The target was a thermonuclease family protein from Victivallis vadensis.

Target sequence: MLWIHDGDTVSVAAPNGLWFKVRLWGVDAPELDQPGGRDSMMALIRLVGRKQVTIDIKDRDRYGRLVGVIIYRKKDINLEMLKLGQAWYYKQYAPKQKSYAEAEAEAREKRRGLWSESDPVAPWEWRKQQRQKKKPDTPKMERPAGELVKPAA

Starting binder sequence: QGVRFNLQNIYLLQFILEQSPELAEEFKRQTGKDPRELTKEDIEIARRIIKAYEKKHGVEFLYFSDQ

The predicted pose of the binder on its target:
């Protein structure tokens, strides 16, 4: 079973009752509480909701979360999110994905989804702004050298 | 089923081995490694350990692509 949290994060329920999160590889979607976040989530729901998909795992993040590409009927769904203007290409993480860069560039040129707004805030910038206003909700925060941070869950 | 994976993926194998102390301990007993040290040369050992665990406990961790 697949549960969609936002435009770049899903949960998978395993047959044995285990469930775990998978982050979409190579893209970064608006946070659910960010402008465009609900539209991005709904776009992913329309692309993969109630469908049989394959997940091609590419990596694990520092918190042990699987990072992958969702495949439906031989289509790269992460790429489709970029084509729809519902996520950013995250080139720092996937620096050689020309198809992702091109899909984002086309969505920007055609003013699709997020790009229909004049100055959308990137999710990594949004997360930085939210951390400056409150304590982080995610275990992604890096520990400075010589300082302790709360353990991640 | 709704979601399928490729069981030859080292990140997926590492993740599964970490889900139970029994799996992690058996992997360490056979290879001397913690699951995070798993490399491509350990794929077949890891697969055997996971399959034996699934059979022993009557469970499945994931559905796999039949490509």
């Amino acid at each position: 079973m697949l549960w969609i949290h936002d435009g770049d994060t899903v949960s998978v329920a395993a047959p044995n009752g285990l469930w775990f999160k998978v982050r979409l590889w190579g893209v970064d979607a608006p946070e659910l509480d960010q402008p465009g976040g609900r539209d991005s989530m709904m776009a992913l729901i329309r692309l993969v909701g109630r469908k049989q998909v394959t997940i091609d795992i590419k990596d694990r993040d520092r918190y042990g979360r699987l990072v992958g590409v969702i495949i439906y009927r031989k289509k790269d769904i992460n790429l489709e999110m970029l084509k729809l203007g519902q996520a950013w290409y995250y080139k720092q993480y996937a620096p050689k994905q020309k198809s992702y860069a091109e899909a984002e560039a086309e969505a920007r040129e055609k003013r699709r989804g997020l790009w229909s707004e004049s100055d959308p805030v990137a999710p990594w910038e949004w997360r930085k702004q939210q951390r400056q206003k409150k304590k982080p909700d995610t275990p992604k925060m890096e520990r400075p050298a010589g300082e302790l941070v709360k353990p991640a869950a | 089923q709704g979601v399928r994976f490729n069981l030859q993926n080292i990140y997926l194998l590492q993740f599964i081995l970490e889900q139970s102390p029994e799996l992690a301990e058996e992997f360490k007993r056979q290879t001397g490694k913690d699951p995070r040290e798993l490399t491509k040369e350990d794929i077949e050992i890891a697969r055997r350990i996971i399959k034996a665990y699934e059979k022993k406990h009557g469970v499945e961790f994931l559905y796999f692509s039949d490509q």

All structures and outcomes described here were computed by a predictive model rather than measured, and real binding may differ.

## Variant 1

The binder replacements N9→W + F15→L scored far below the starting design. Loop residue N9 had hydrogen-bonded to the backbone of target I57, while F15, in the first helix, lay against target F20, R60 and L66. The variant could not be placed reliably on the target. Tryptophan may have crowded the loop, or leucine may have underfilled the aromatic ring's site.

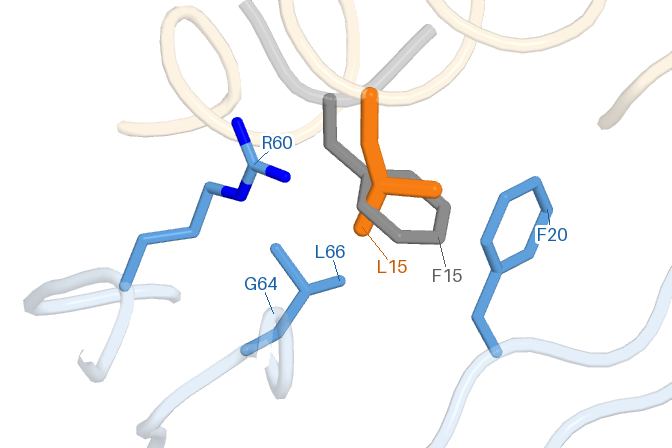
F15→L is shown with the old side chain in gray, the new one in orange, and target F20, R60, G64 and L66 in blue. The close-ups each come from a single predicted structure, whose polar contacts are dashed; only those that persist from model to model count as bonds in the text.

## Variant 2

F5→R + F61→N was predicted to weaken binding greatly. F5, on the binder's first strand, had rested on a hydrophobic patch formed by target V12, F20, I55 and I57, whereas loop residue F61 only grazed the surface around target P15. No dependable complex emerged. Burying a charge in that patch would be costly, although the loss of F61 may also have contributed.

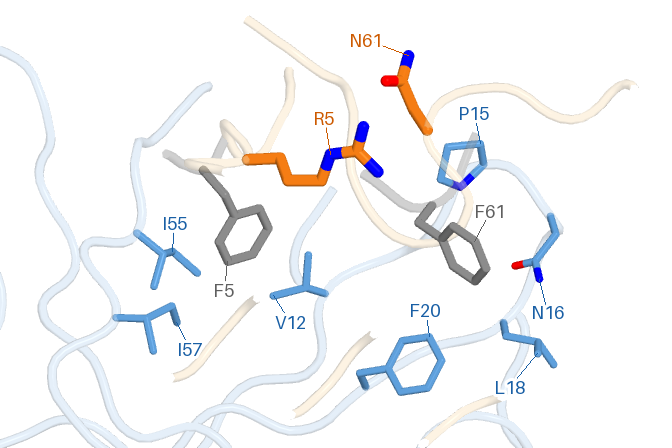
F5→R + F61→N is shown with target V12, P15, N16, L18, F20, I55 and I57.

## Variant 3

With F5→E + E18→L, the design was far inferior by the score, and the starting sequence remained the current lead. These replacements put a carboxylate at the position facing the hydrophobic patch and removed the helix's acidic partner for a salt bridge with target R60. Either could explain why the binding mode became uncertain.

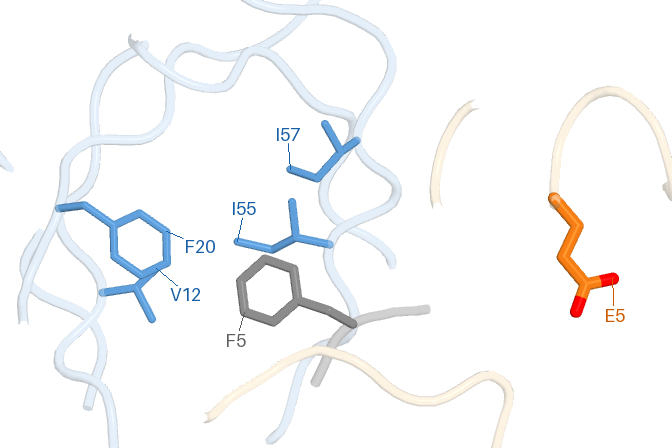
F5→E is shown near target V12, F20, I55 and I57, with the variant superimposed on the earlier design's pose.

## Variant 4

R4→Y + N9→S scored above the starting design and became the current lead. Binder Y4 kept the strand's backbone hydrogen bonds to target V53 and I55 and added packing against target Q52. The smaller S9 preserved both the packing on target I57 and the hydrogen bond to its backbone, and binder L12 now reached I57 too. A closer fit plausibly helped, but neither replacement could be credited alone.

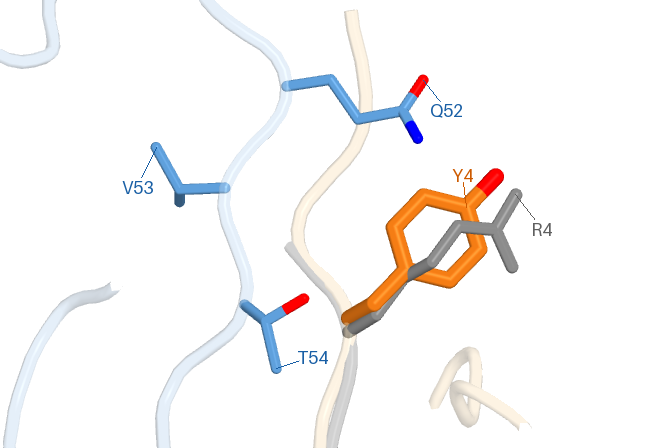
R4→Y is shown beside target Q52, V53 and T54.

## Variant 5

V3→A + N6→Q was expected to reduce affinity relative to the current lead. On the binder strand, V3 had contacted target M1, L2, V12, V53 and I55, of which alanine reached only V12 and I55. Binder Q6 gained a backbone hydrogen bond with target I55 and packing on D56, and binder Q1 bonded to target Q52. These additions apparently did not offset the lost hydrophobic contact.

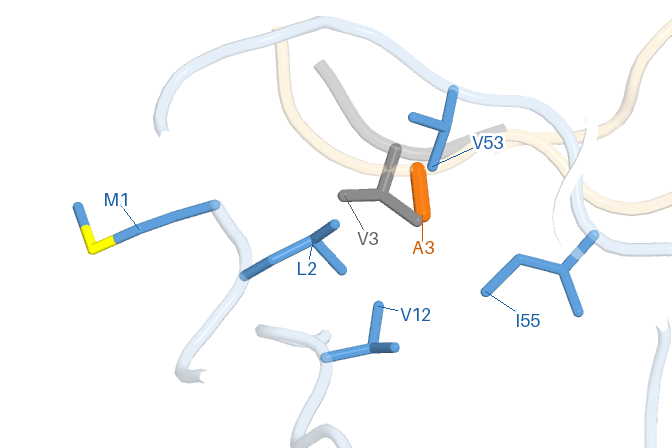
V3→A is shown among target M1, L2, V12, V53 and I55.

## Variant 6

The single replacement S9→T scored far below the current lead. Serine had hydrogen-bonded to the backbone of target I57, and although threonine retains a hydroxyl, no reliable bound arrangement was found. Its extra methyl group branches immediately beside the backbone, suggesting that this loop position had little room there or needed a conformation that threonine disfavors.

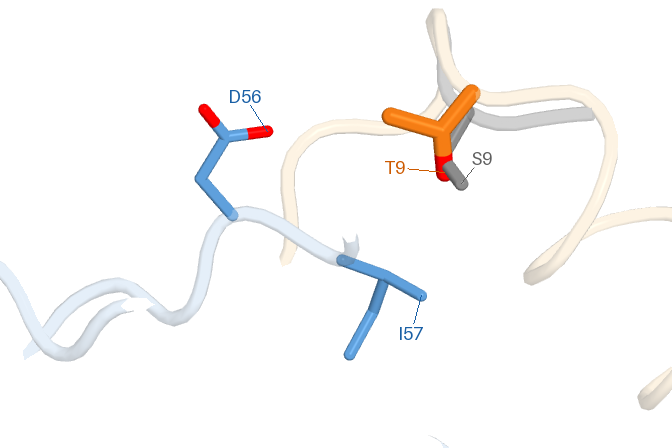
S9→T is shown next to target D56 and I57.

## Variant 7

A large loss of affinity was predicted for F5→Q + S65→T. Binder S65, in a loop, had merely brushed target T54, while F5 had covered the hydrophobic patch. The variant's placement was uncertain, but exchanging that ring for a polar amide seemed the likelier cause, in keeping with the variants carrying a charge there.

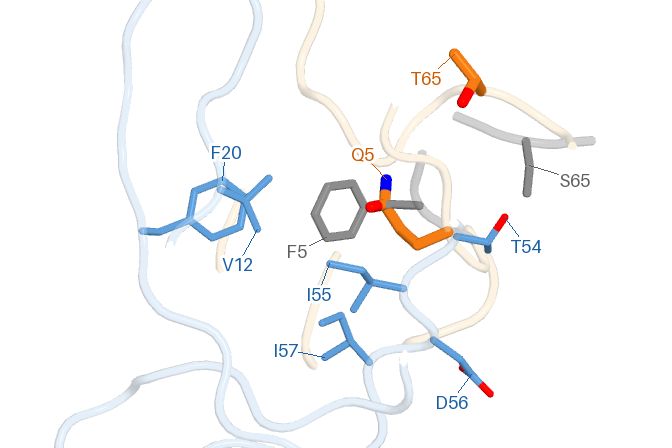
F5→Q + S65→T is shown with target V12, F20, T54, I55, D56 and I57.

## Variant 8

Y4→F + Y11→L proved far inferior by the score. Binder Y4 had leaned on target Q52, and Y11, in the first helix, had lain along target K58, D59 and R60. The variant yielded no trustworthy complex. Leucine may suit that charged stretch less well than a ring with a polar edge, though the lost hydroxyl at position 4 could also have mattered.

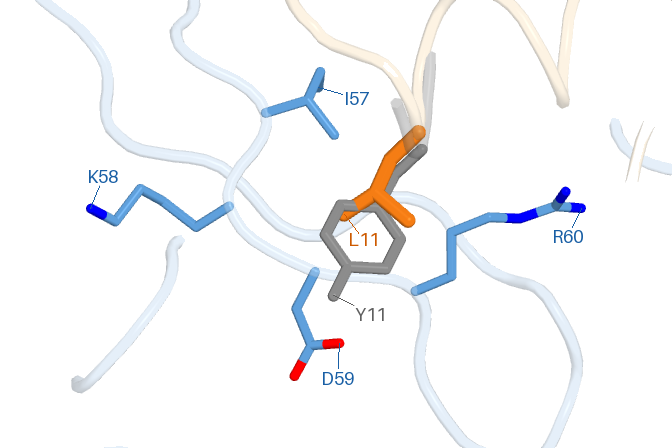
Y11→L is shown against target I57, K58, D59 and R60.

## Variant 9

F5→L + E18→D was predicted to weaken binding. Binder L5 still touched target I55 and I57 but no longer reached V12 or F20, while binder D18 maintained the salt bridge to target R60. The contacts therefore pointed to incomplete filling of the hydrophobic patch, without excluding a cost from the shorter acid.

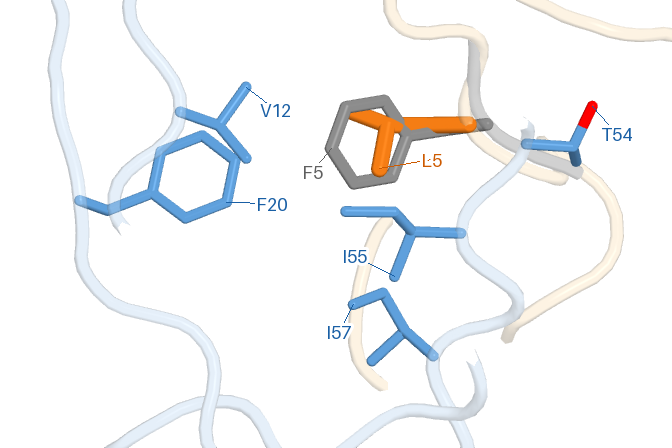
F5→L is shown with target V12, F20, T54, I55 and I57.

## Variant 10

Y11→H scored about level with the current lead and was not carried forward. Histidine preserved the packing along target K58, D59 and R60 and added a hydrogen bond to the K58 backbone. A smaller polar ring thus appeared adequate at this helix position, although the new bond brought no net advantage.

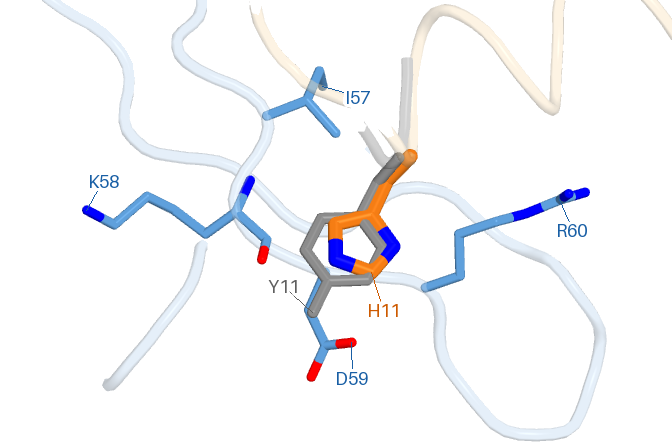
Y11→H is shown beside target I57, K58, D59 and R60.

## Variant 11

The pair Y11→M + E60→L scored below the current lead. Binder M11 retained target D59 and R60 but lost K58, while L60 kept the loop's contacts with target P15 and N16. Elsewhere, binder Y4 and V59 gained packing on target T54 and N16, respectively, and binder S9 lost its packing on target I57. The missing ring at position 11 was a plausible cause, since histidine had been tolerated.

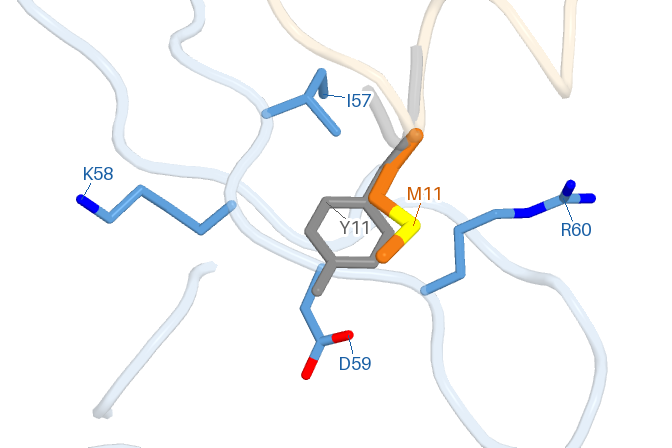
Y11→M is shown alongside target I57, K58, D59 and R60.

## Variant 12

Reduced affinity was expected from G2→S + Q19→M. Binder S2 kept the strand's backbone hydrogen bond with target V53 and added contact with Q52. In the helix, however, M19 did not sustain the contact that glutamine had made with target L18. Either that loss or the removal of glycine's backbone freedom could have been responsible.

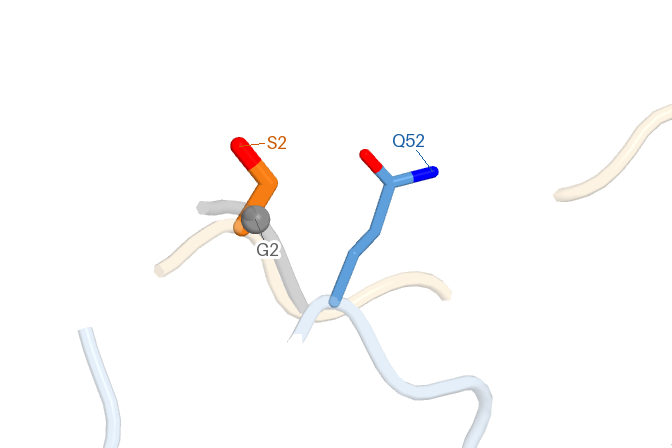
G2→S is shown next to target Q52.

## Variant 13

L62→E was inferior to the current lead by the score. Leucine in this binder loop had rested against target F20, whereas glutamate only skimmed target M1. Binder E60 also lost its packing on target P15 and its backbone hydrogen bond with N16. Leucine probably served as a hydrophobic anchor for the surrounding loop, a role poorly suited to a carboxylate.

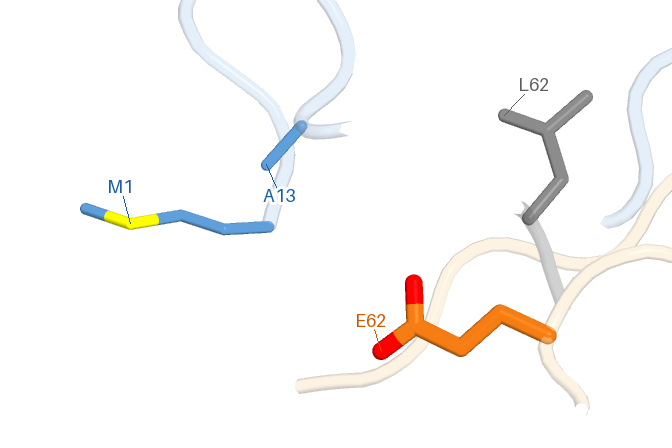
L62→E is shown near target M1 and A13, with the old binder superimposed on the new pose.

## Variant 14

Y4→I + Q14→Y was predicted to weaken binding. Binder I4 retained the contact with target Q52 and the backbone bonds to V53 and I55. In the helix, Y14 settled against target R60, which glutamine had scarcely reached. The contacts did not explain the decline.

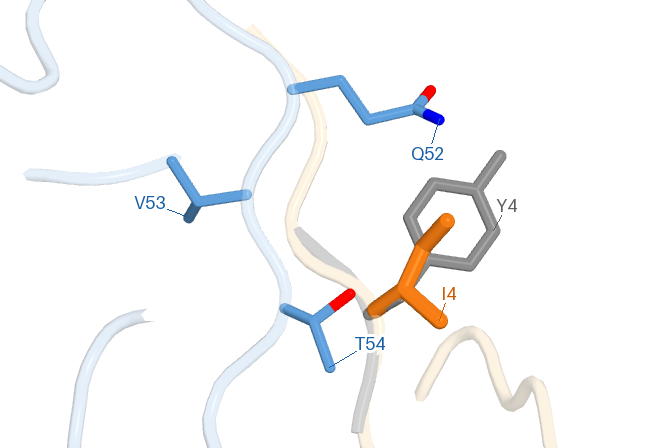
Y4→I is shown with target Q52, V53 and T54.

## Variant 15

F5→M + N6→Q scored below the current lead. Methionine reached the same target residues as phenylalanine, namely V12, F20, I55 and I57, and binder position 6 remained marginal to the interface. A rigid, flat ring may fill the patch better than a flexible chain, but N6→Q, also present in variant 5, could have carried its own penalty.

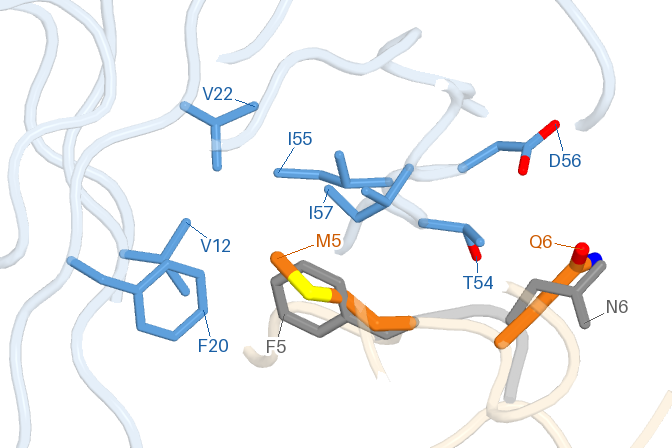
F5→M + N6→Q is shown with target V12, F20, V22, T54, I55, D56 and I57.

## Variant 16

On its own, F61→S was expected to reduce affinity. Binder F61 had made only glancing contact with target A14, P15 and N16, and serine made no consistent contact. Its neighbors shifted as well: binder E60 lost target P15 and N16, and binder L62 exchanged target F20 for P15. The ring may therefore have mattered chiefly by holding the loop in shape.

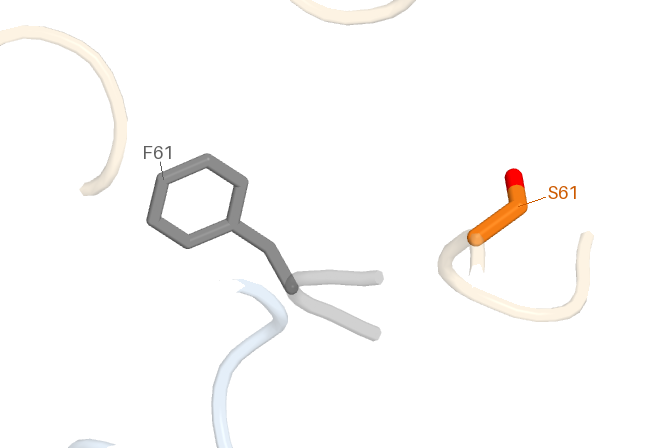
F61→S is shown with the old binder superimposed on the new pose and no target residue near enough to draw.

## Variant 17

Y4→R + E60→K left predicted binding essentially unchanged and was not retained. Binder R4 lost the packing on target Q52 but kept its backbone bonds, and binder N6 gained one with target I55. Despite the charge reversal, K60 preserved the contacts with target P15 and N16. Both positions seemed to act largely through their backbones, although opposing effects could have cancelled.

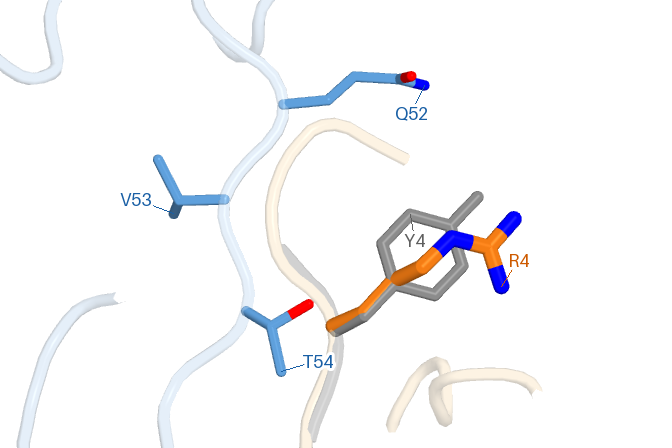
Y4→R is shown beside target Q52, V53 and T54.

## Variant 18

V59→Q + E60→P was superior by the score and became the current lead. Binder Q59 reached target N16, where valine had lacked a persistent contact. P60 stayed against target P15 but gave up the backbone hydrogen bond with N16, and binder L62 gained target A14. Proline may have stiffened the loop favorably, or the longer polar glutamine may have suited the target's loop; the two effects were not separated.

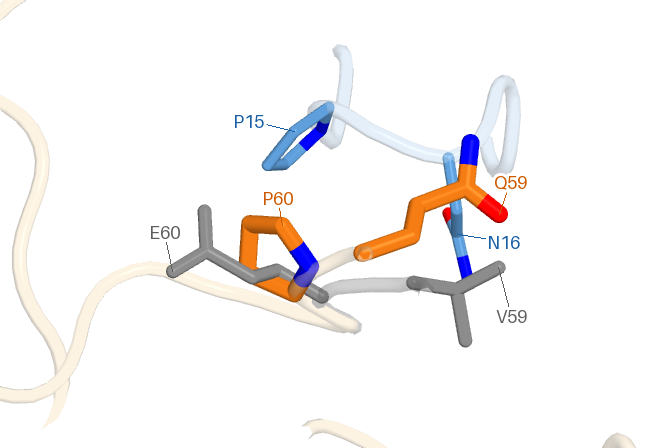
V59→Q + E60→P is shown with target P15 and N16.

## Variant 19

Q19→N was predicted to strengthen binding and was carried forward. The shorter amide kept the helix in contact with target L18, while binder F15 lost its contact with that residue. Binder Q59 moved from target N16 to P15, which binder P60 no longer touched. This suggested a resettling of helix and loop, but the contacts offered no clear reason for the gain.

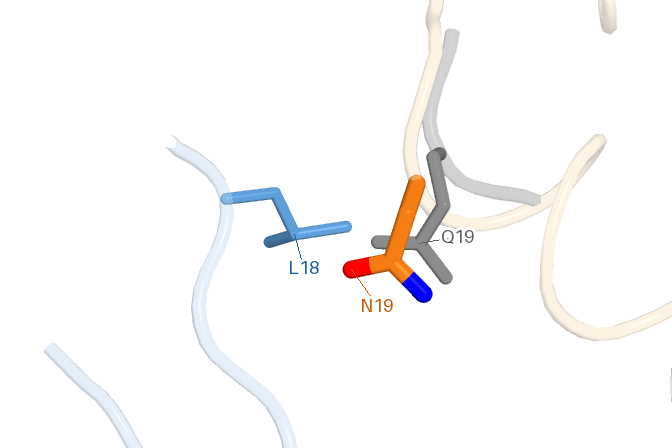
Q19→N is shown next to target L18.

## The final design and the target's preferences

Variant 19 was the best design overall. It carried R4→Y + N9→S + Q19→N + V59→Q + E60→P, scored far above the starting design and had a confidently predicted interface.

Final binder sequence: QGVYFNLQSIYLLQFILENSPELAEEFKRQTGKDPRELTKEDIEIARRIIKAYEKKHGQPFLYFSDQ

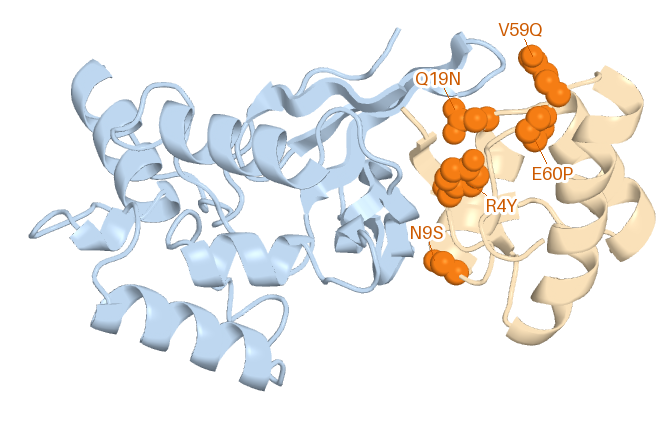
The final complex is shown with the target in pale blue, the binder in pale orange and the side chains that differ from the start as orange spheres.

The predictions favored a binder strand that paired through its backbone with target V53 and I55 and covered the adjoining hydrophobic patch with valine at position 3 and phenylalanine at position 5. Every variant replacing F5 scored lower, and charged or polar residues fared worse than leucine or methionine, although each came with a second replacement. Position 4 appeared more permissive. At position 9, the preference was for a small hydrogen-bonding residue such as serine against the backbone of target I57, with threonine, and probably bulky residues, to be avoided.

Along the binder's first helix, the favored designs placed a polar aromatic ring, tyrosine or histidine, at position 11 against target K58 to R60. They retained F15 against target F20, R60 and L66 and an acid at position 18 opposite R60, though neither was tested alone. At position 19, beside target L18, asparagine was preferred to glutamine.

In the binder's distal loop, the predictions favored Q59 together with P60, followed by the hydrophobic F61 and L62 near target L18, A14 and F20. Serine at position 61 and glutamate at position 62 each disturbed neighboring contacts and lowered predicted affinity, which argued against making either site small and polar or charged.